A minibinder for a CBS domain-containing protein from Rhizobium

The binder covered a mixed surface on its target, a CBS domain-containing protein from Rhizobium: an exposed strand edge, the hydrophobic side chains around it, one face of a neighbouring helix and a rim of charged residues. The structures and binding effects described here all came from a model that predicts complexes and assesses their interfaces, and none was measured.

Target sequence: MQAKDIMTKNVIAIIPALNVRNAALLMRAKNISGLPVIGDDGEVCGILTEGDLMRRVGDNWVSSVNDAREHDGRHGLNTFVQIHSWSVGEAMNRNVISVPPDTDVGRIGTLMLAHRIKRVPVINDHRLVGIVSRRDLLNPIIDAPGQNIESEDDTIRLAVTARLATDLGFGNDQVEVTVKDRQVQVQGKLDSNIQRLAIRILVEGIQGVGGYIDQTTLLPSNVISFSTTSNGAR

Starting binder, 73 residues: MSLKEEIHEQLRRMSELAYDIWEAMGRPYDPDDVIIYLEFPGESVKVFVMLPSQGYRPMDYEQARALLEEVKQ

Here is the predicted structure of the unmutated complex.
């Protein structure tokens, strides 16, 4: 399952010149928490989230409302104009994490966790073609209602996958997790037995796990020896 | 026309149209309260406007143009 299979295709986006107050209104009107920002080149140049707005407009927004109500409207007008002159371009996050349409869904979940983001633009040939939200990642789980054992196994698989990424730094490109009948199987290449032990402890600590099958292998190391001697053995 | 050129032209047209509506209505709200945004339905781009006087109902270009003609009557 890939980004293009689950993404929202009718993406709502804004421009840097838009007032941040109006971006907040749009987010509320559309019930969305993040907006891609389209630059002068027609490409995504940023993303604006509710978190970004809350940090920048909280105290100043309260001050603007109070000043606009003052009888001395000249001072209130100047403060109001200053707050209304805050642009999306000034508030947005310029470090946009995006994926191609053929990106595996598991990898998108790993990116969201690793970068602490909730929305990932989908870009093809410099064009915004979709956006994946955390809700979109849940839809495949919701849409598979007829498999109680598989549903329980899928819950375990997602929990293990998330914990491997957040706690141990292993993404879906390093390890593969499969679960059947509450038996967790992990495949992949590891650097050390400590990593192998850490995976076992993590997996066996997750609620609902019935067992663990270690199918990991250790990568050869060229730096194990004491005085720079390398065996080169695999 | 490139996607960049299409975005710029649609934004330009909608901005001018929003200004014309505001003028024709007798300037009933702060023009900074006008919201212009983009949607990407598949492989294309579409620009929308939301006006305070319309309760922030989204309008595409044709809908906004129809509003201007209605206000001018």
């Amino acid at each position: 399952m890939q980004a293009k299979d689950i993404m929202t295709k009718n993406v709502i986006a804004i421009i840097p010149a838009l007032n941040v107050r109006n971006a907040a209104l749009l987010m509320r009107a559309k019930n969305i928490s993040g907006l891609p920002v389209i630059g002068d080149d027609g490409e995504v140049c940023g993303i604006l989230t509710e978190g970004d707005l809350m940090r920048r407009v909280g105290d100043n927004w309260v001050s603007s409302v109070n000043d606009a109500r003052e009888h001395d409207g000249r001072h209130g007008l100047n403060t109001f104009v200053q707050i209304h002159s805050w642009s999306v371009g000034e508030a947005m996050n310029r470090n946009v994490i995006s994926v191609p349409p053929d990106t595996d869904v598991g990898r998108i979940g790993t990116l969201m966790l690793a970068h602490r983001i909730k929305r990932v633009p989908v870009i093809n040939d410099h064009r915004l073609v979709g956006i994946v939200s955390r809700r979109d990642l849940l839809n495949p789980i919701i849409d598979a209602p007829g498999q109680n054992i598989e549903s329980e196994d899928d819950t375990i698989r997602l929990a293990v996958t998330a914990r491997l990424a957040t706690d141990l730094g292993f993404g879906n490109d390093q390890v593969e997790v499969t679960v059947k009948d509450r038996q967790v199987q992990v495949q992949g290449k590891l650097d050390s037995n400590i990593q192998r032990l850490a995976i076992r402890i993590l997996v066996e600590g997750i609620q609902g796990v019935g067992g663990y099958i270690d199918q990991t292998t250790l990568l050869p190391s060229n730096v194990i020896s004491f005085s720079t001697t390398s065996n080169g053995a695999r | 026309m490139s996607l960049k050129e299409e975005i710029h032209e649609q934004l330009r047209r909608m901005s001018e149209l929003a200004y014309d509506i505001w003028e024709a209505m007798g300037r009933p709200y702060d023009p900074d309260d006008v919201i212009i945004y983009l949607e990407f339905p598949g492989e294309s781009v579409k620009v929308f406007v939301m006006l305070p006087s319309q309760g922030y109902r989204p309008m595409d270009y044709e809908q906004a143009r129809a509003l201007l003609e209605e206000v001018k009557q």

The binder's first strand paired with the target's strand edge, through backbone hydrogen bonds from L38 and F40 to target A13 and V11. The binder's first helix lay against target I15, D40, D41 and R127, while the loop before the strand met target R21 and N22. This starting design served as the initial running best.

The first design, I35->L + L38->A + F40->V on the first strand, was predicted to destabilize the complex severely. I35 had rested on target N22 and L25, while L38 and F40 had covered target A13 and I38, with F40 also reaching L128. The mutant could not be placed reliably. Smaller side chains probably left the hydrophobic patch poorly filled, though the effects of the individual mutations could not be separated.

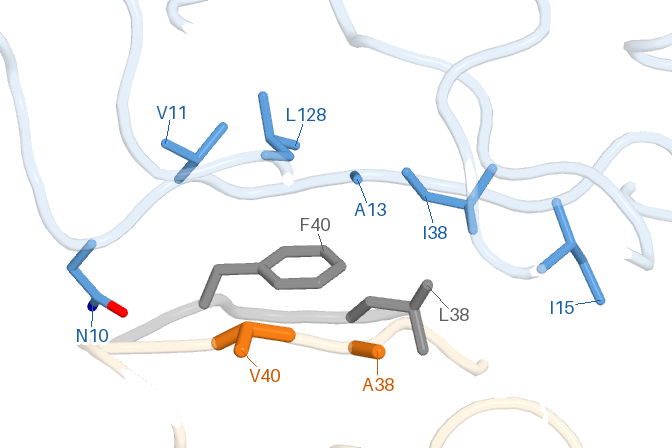
F40->V and L38->A laid onto the earlier pose, with old side chains in gray, new ones in orange and target residues, including V11, A13, I38 and L128, in blue. Each close-up shows one of several predicted models, with close polar atoms joined by dashes; some don't hold up in repeat predictions, and the text doesn't count them.

Y19->A, in the first helix, left predicted stability essentially unchanged. Neither tyrosine nor alanine made a lasting contact with the target, which may be why the ring was dispensable. The mutation was not kept.

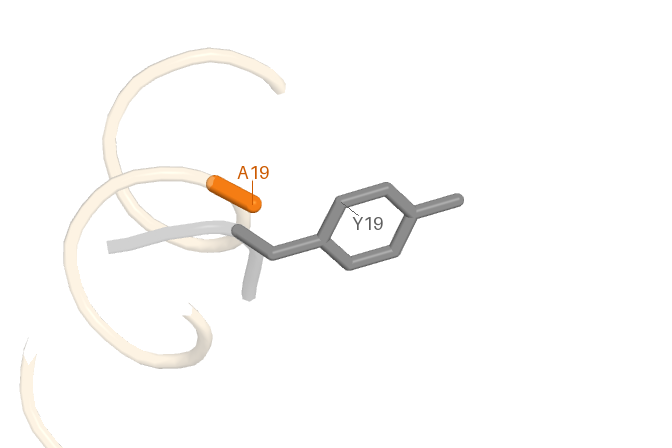
Y19->A, with no target residue near enough to draw.

For the loop mutation P58->A, the prediction was a large destabilization. Proline had only grazed target K30, yet the alanine variant had no dependable binding pose. So slight a contact did not explain the loss.

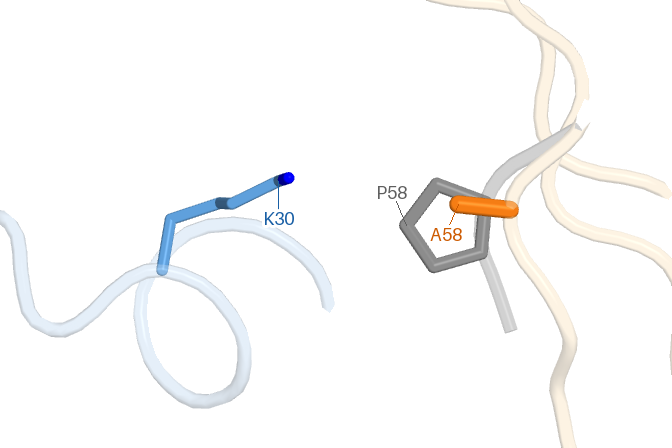
P58->A laid onto the earlier pose, beside target K30.

The next design combined L3->V + K4->G + I35->Q and was predicted to destabilize the complex greatly. In the first helix, L3 had leaned on target R127 and K4 on target D40 and D41, while I35 had met the target helix. No convincing pose remained. Glycine tends to weaken helices and glutamine is much more polar than isoleucine, but any of the mutations could have been responsible.

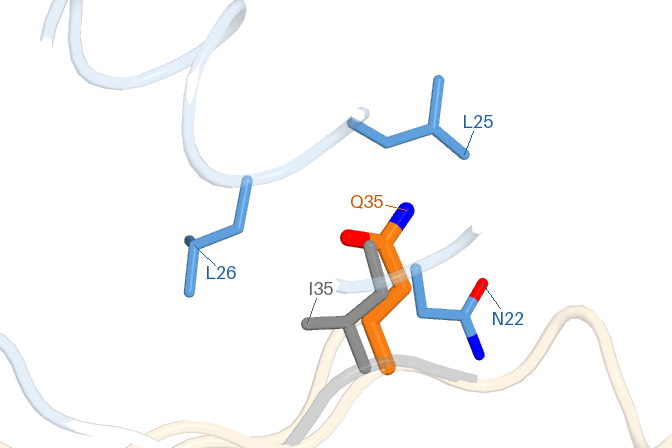
I35->Q with target N22, L25 and L26.

D33->S, in the loop before the first strand, was predicted to stabilize the complex, and this design became the running best. Aspartate had formed a salt bridge with target R21, whereas serine merely brushed target N22. The contacts did not account for the gain, although exposed salt bridges often contribute little because both charges must shed water to pair.

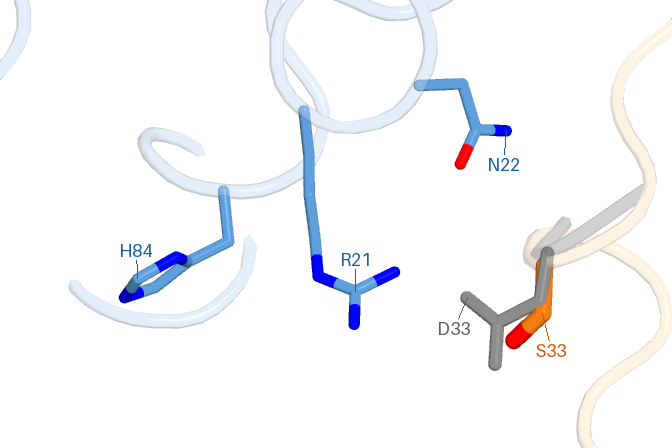
D33->S with target R21, N22 and H84.

On that background, the first-strand mutation E39->R brought a large predicted destabilization. In the running best, glutamate hydrogen-bonded to target N10, lay against N10 and I12, and formed a salt bridge with target K30. Arginine kept the packing and bonded to the N10 backbone, but put a positive charge near K30. Turning attraction into repulsion was the likely cause.

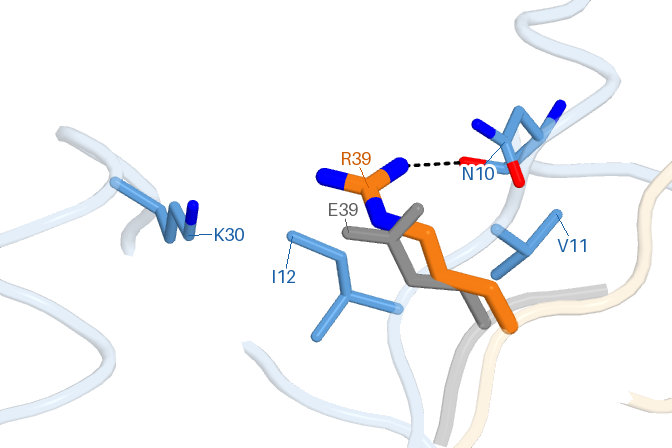
E39->R with target N10, V11, I12 and K30.

I35->A was predicted to destabilize the complex sharply. Isoleucine had bridged from the binder's strand to target N22 and L25, and with alanine the binder found no reliable placement. This single mutation suggested that the position needed more hydrophobic bulk than a methyl group offers.

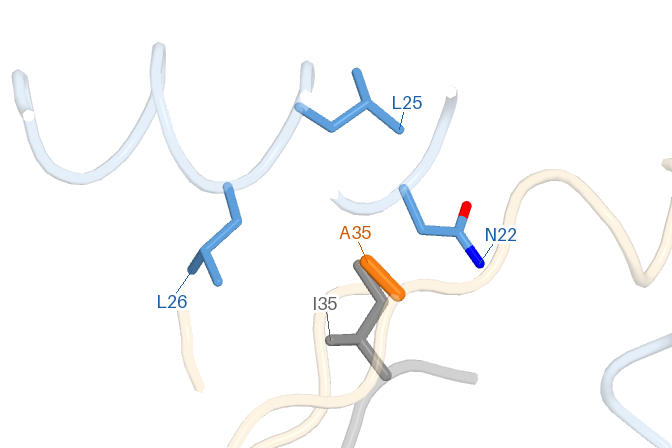
I35->A with target N22, L25 and L26.

A strong destabilization was predicted for L38->F. The backbone bond to target A13 survived, but the side chain left target A13 and I38 for I15. Binder I35 gained contact with target L26, while binder H8 lost its hydrogen bond to the target D40 backbone and binder E39 came away from target I12. The ring was probably too large for the space leucine had filled, and so shifted the surrounding interface.

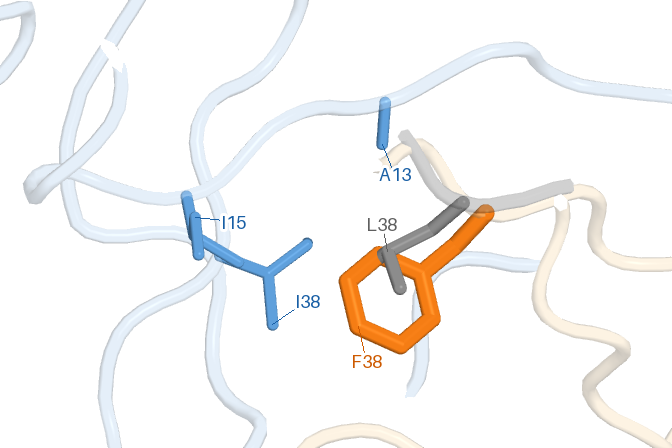
L38->F with target A13, I15 and I38.

In the second strand, M50->L was predicted to destabilize the complex heavily. Methionine had only skimmed target L26 and A29, and the leucine variant could not be docked with confidence. Those light contacts explained little, though a branched side chain may have fitted poorly where a flexible one had sat.

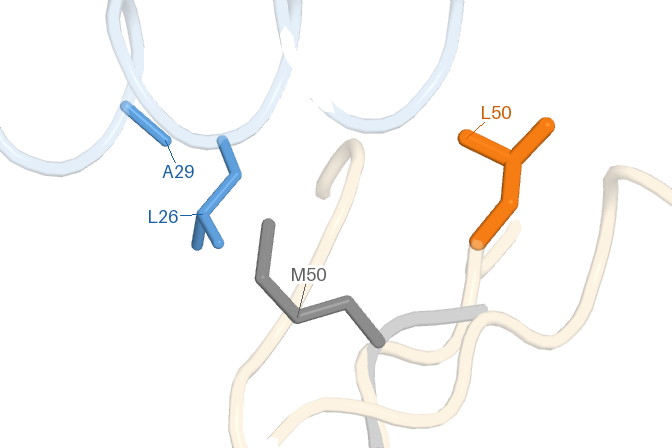
M50->L laid onto the earlier pose, with target L26 and A29.

P41->E, at the end of the first strand, was predicted to stabilize the complex greatly, and it joined D33->S in the running best. Both residues made only glancing contact with target K9 and N10, and binder E39 lost its packing against target I12, so no new contact explained the gain. A negative charge near K9 may have helped, as may relief from proline's backbone constraints.

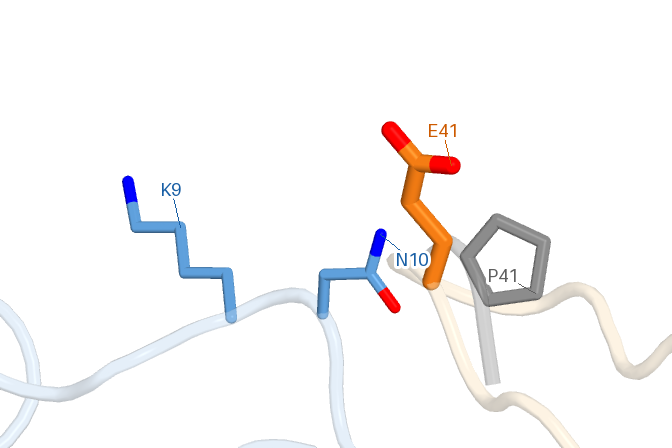
P41->E with target K9 and N10.

With I36->N in the first strand, the complex was predicted to be about as stable as before. Either side chain scarcely reached target L18, suggesting a minor interface role. Binder M50 and Y56 settled against target L26 and L25 respectively, without net benefit, and the mutation was not carried forward.

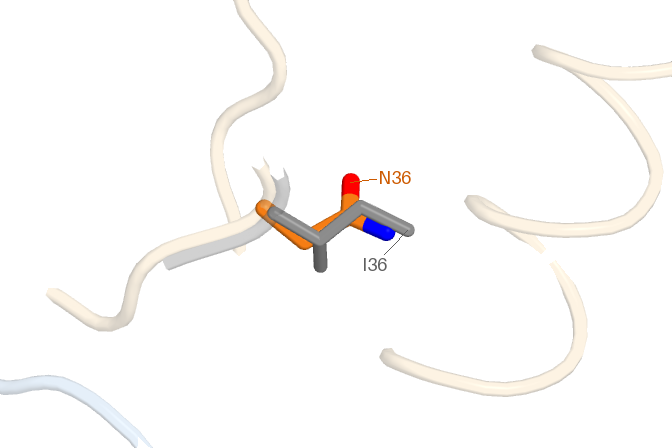
I36->N, with no target residue within drawing range.

R65->K, in the second helix, made no appreciable difference to predicted stability. The exchange preserved the charge at a position that had no persistent target contact before or after. The running best stood.

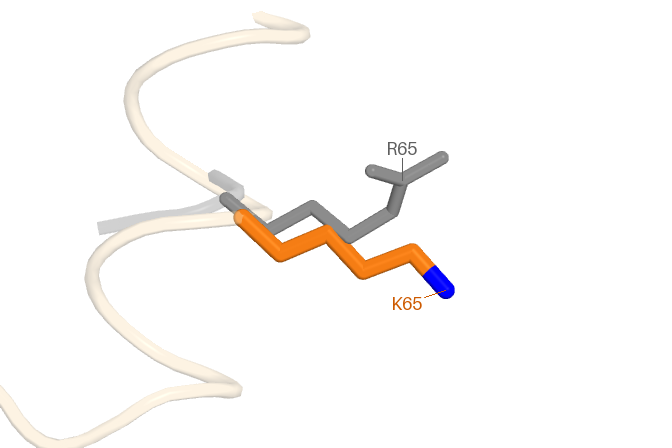
R65->K, with no target residue close enough to show.

The design L11->Y + V34->T + P58->S was predicted to stabilize the complex and became the running best. In the first helix, tyrosine retained leucine's contact with target I15, and in the loop, threonine retained the backbone hydrogen bond to target N22. Serine hydrogen-bonded to target K30, which proline had hardly touched. Binder M50 also gained packing on target L26, while K4 lost its packing on target D40 and E39 on target N10. The serine hydroxyl, which alanine lacks, was a plausible contributor, but no mutation was isolated.

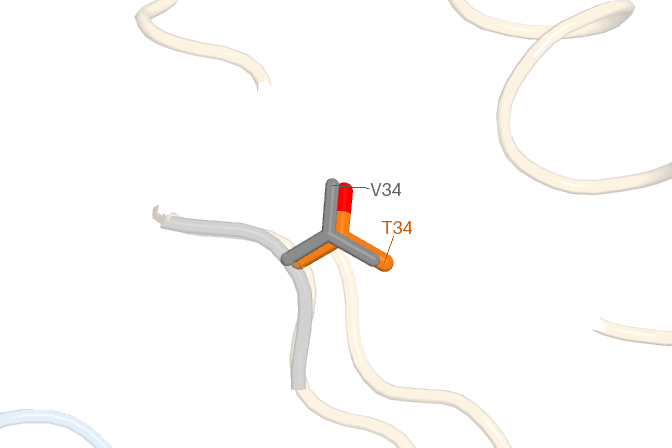
V34->T, with no target residue near enough to appear.

K4->E was predicted to destabilize the complex substantially. Lysine had lain against target D41, and the glutamate variant yielded no trustworthy pose. An acid facing the acidic pair of target D40 and D41 was probably repelled.

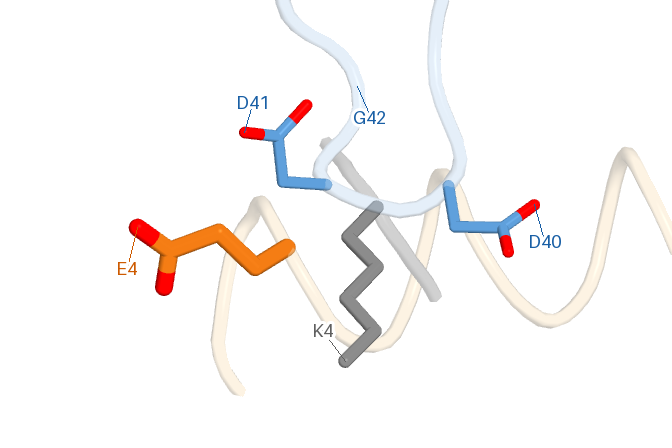
K4->E laid onto the earlier pose, with target D40, D41 and G42.

Together, I35->D + Y37->F + E41->Q gave a severe predicted destabilization. Along the first strand, I35 had contacted target N22 and L25, and E41 had come to rest on target N10. Y37 had nestled among target I12, L26 and K30, hydrogen-bonding to the lysine. The mutant had no well-defined pose. A charge beside L25, the missing hydroxyl and the neutralized glutamate could each have contributed.

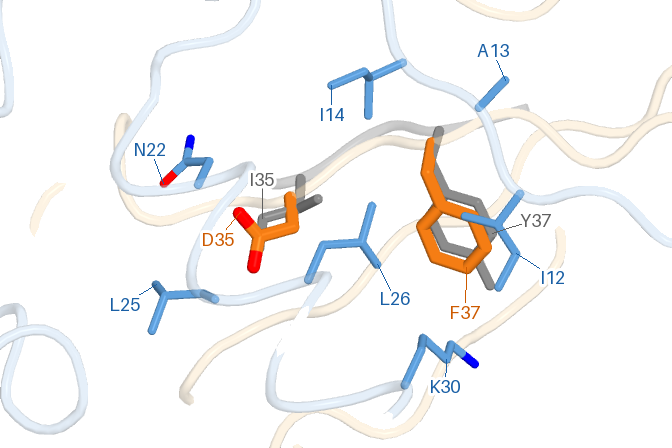
Y37->F and I35->D with target residues including I12, N22, L25, L26 and K30.

Y37->T on its own was predicted to destabilize the complex by a wide margin, leaving the binder's placement uncertain. Threonine has a hydroxyl and suits strands, but was presumably too short to replace the ring against target I12 and L26 or to reach K30.

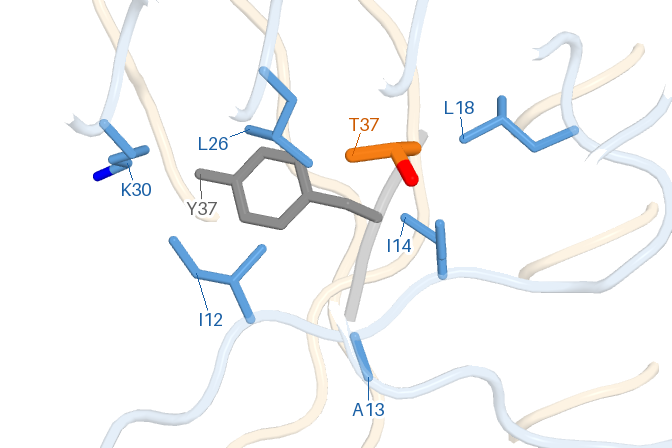
Y37->T with target residues including I12, L26 and K30.

The best design overall carried L11->Y + D33->S + V34->T + P41->E + P58->S. It had a confidently modelled interface and was predicted to form a far more stable complex than the starting binder.

Final sequence: MSLKEEIHEQYRRMSELAYDIWEAMGRPYDPDSTIIYLEFEGESVKVFVMLPSQGYRSMDYEQARALLEEVKQ

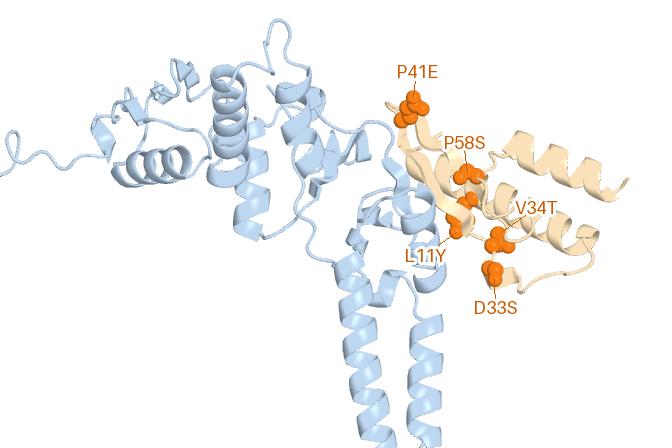
The whole final complex, with the target in pale blue, the binder in pale orange and side chains that differ from the start as orange spheres.

Against this target, the predictions favored a binder strand paired with target V11 and A13 and lined with well-fitted side chains: a bulky aliphatic residue at 35 against target L25, tyrosine at 37 among target I12, L26 and K30, and leucine at 38 over target A13 and I38. Phenylalanine at 40 extended that cover to target L128, though it was never mutated alone. Around this core, they favored lysine at binder position 4 near the target's acidic loop, glutamates at 39 and 41 near its lysines, serine at 33 and methionine at 50. Binder Y11, T34 and S58 were supported only as a group. They disfavored shrinking 35 or 37, phenylalanine at 38, leucine at 50, alanine at 58, and charge reversals at 4 or 39 that faced a like charge on the target.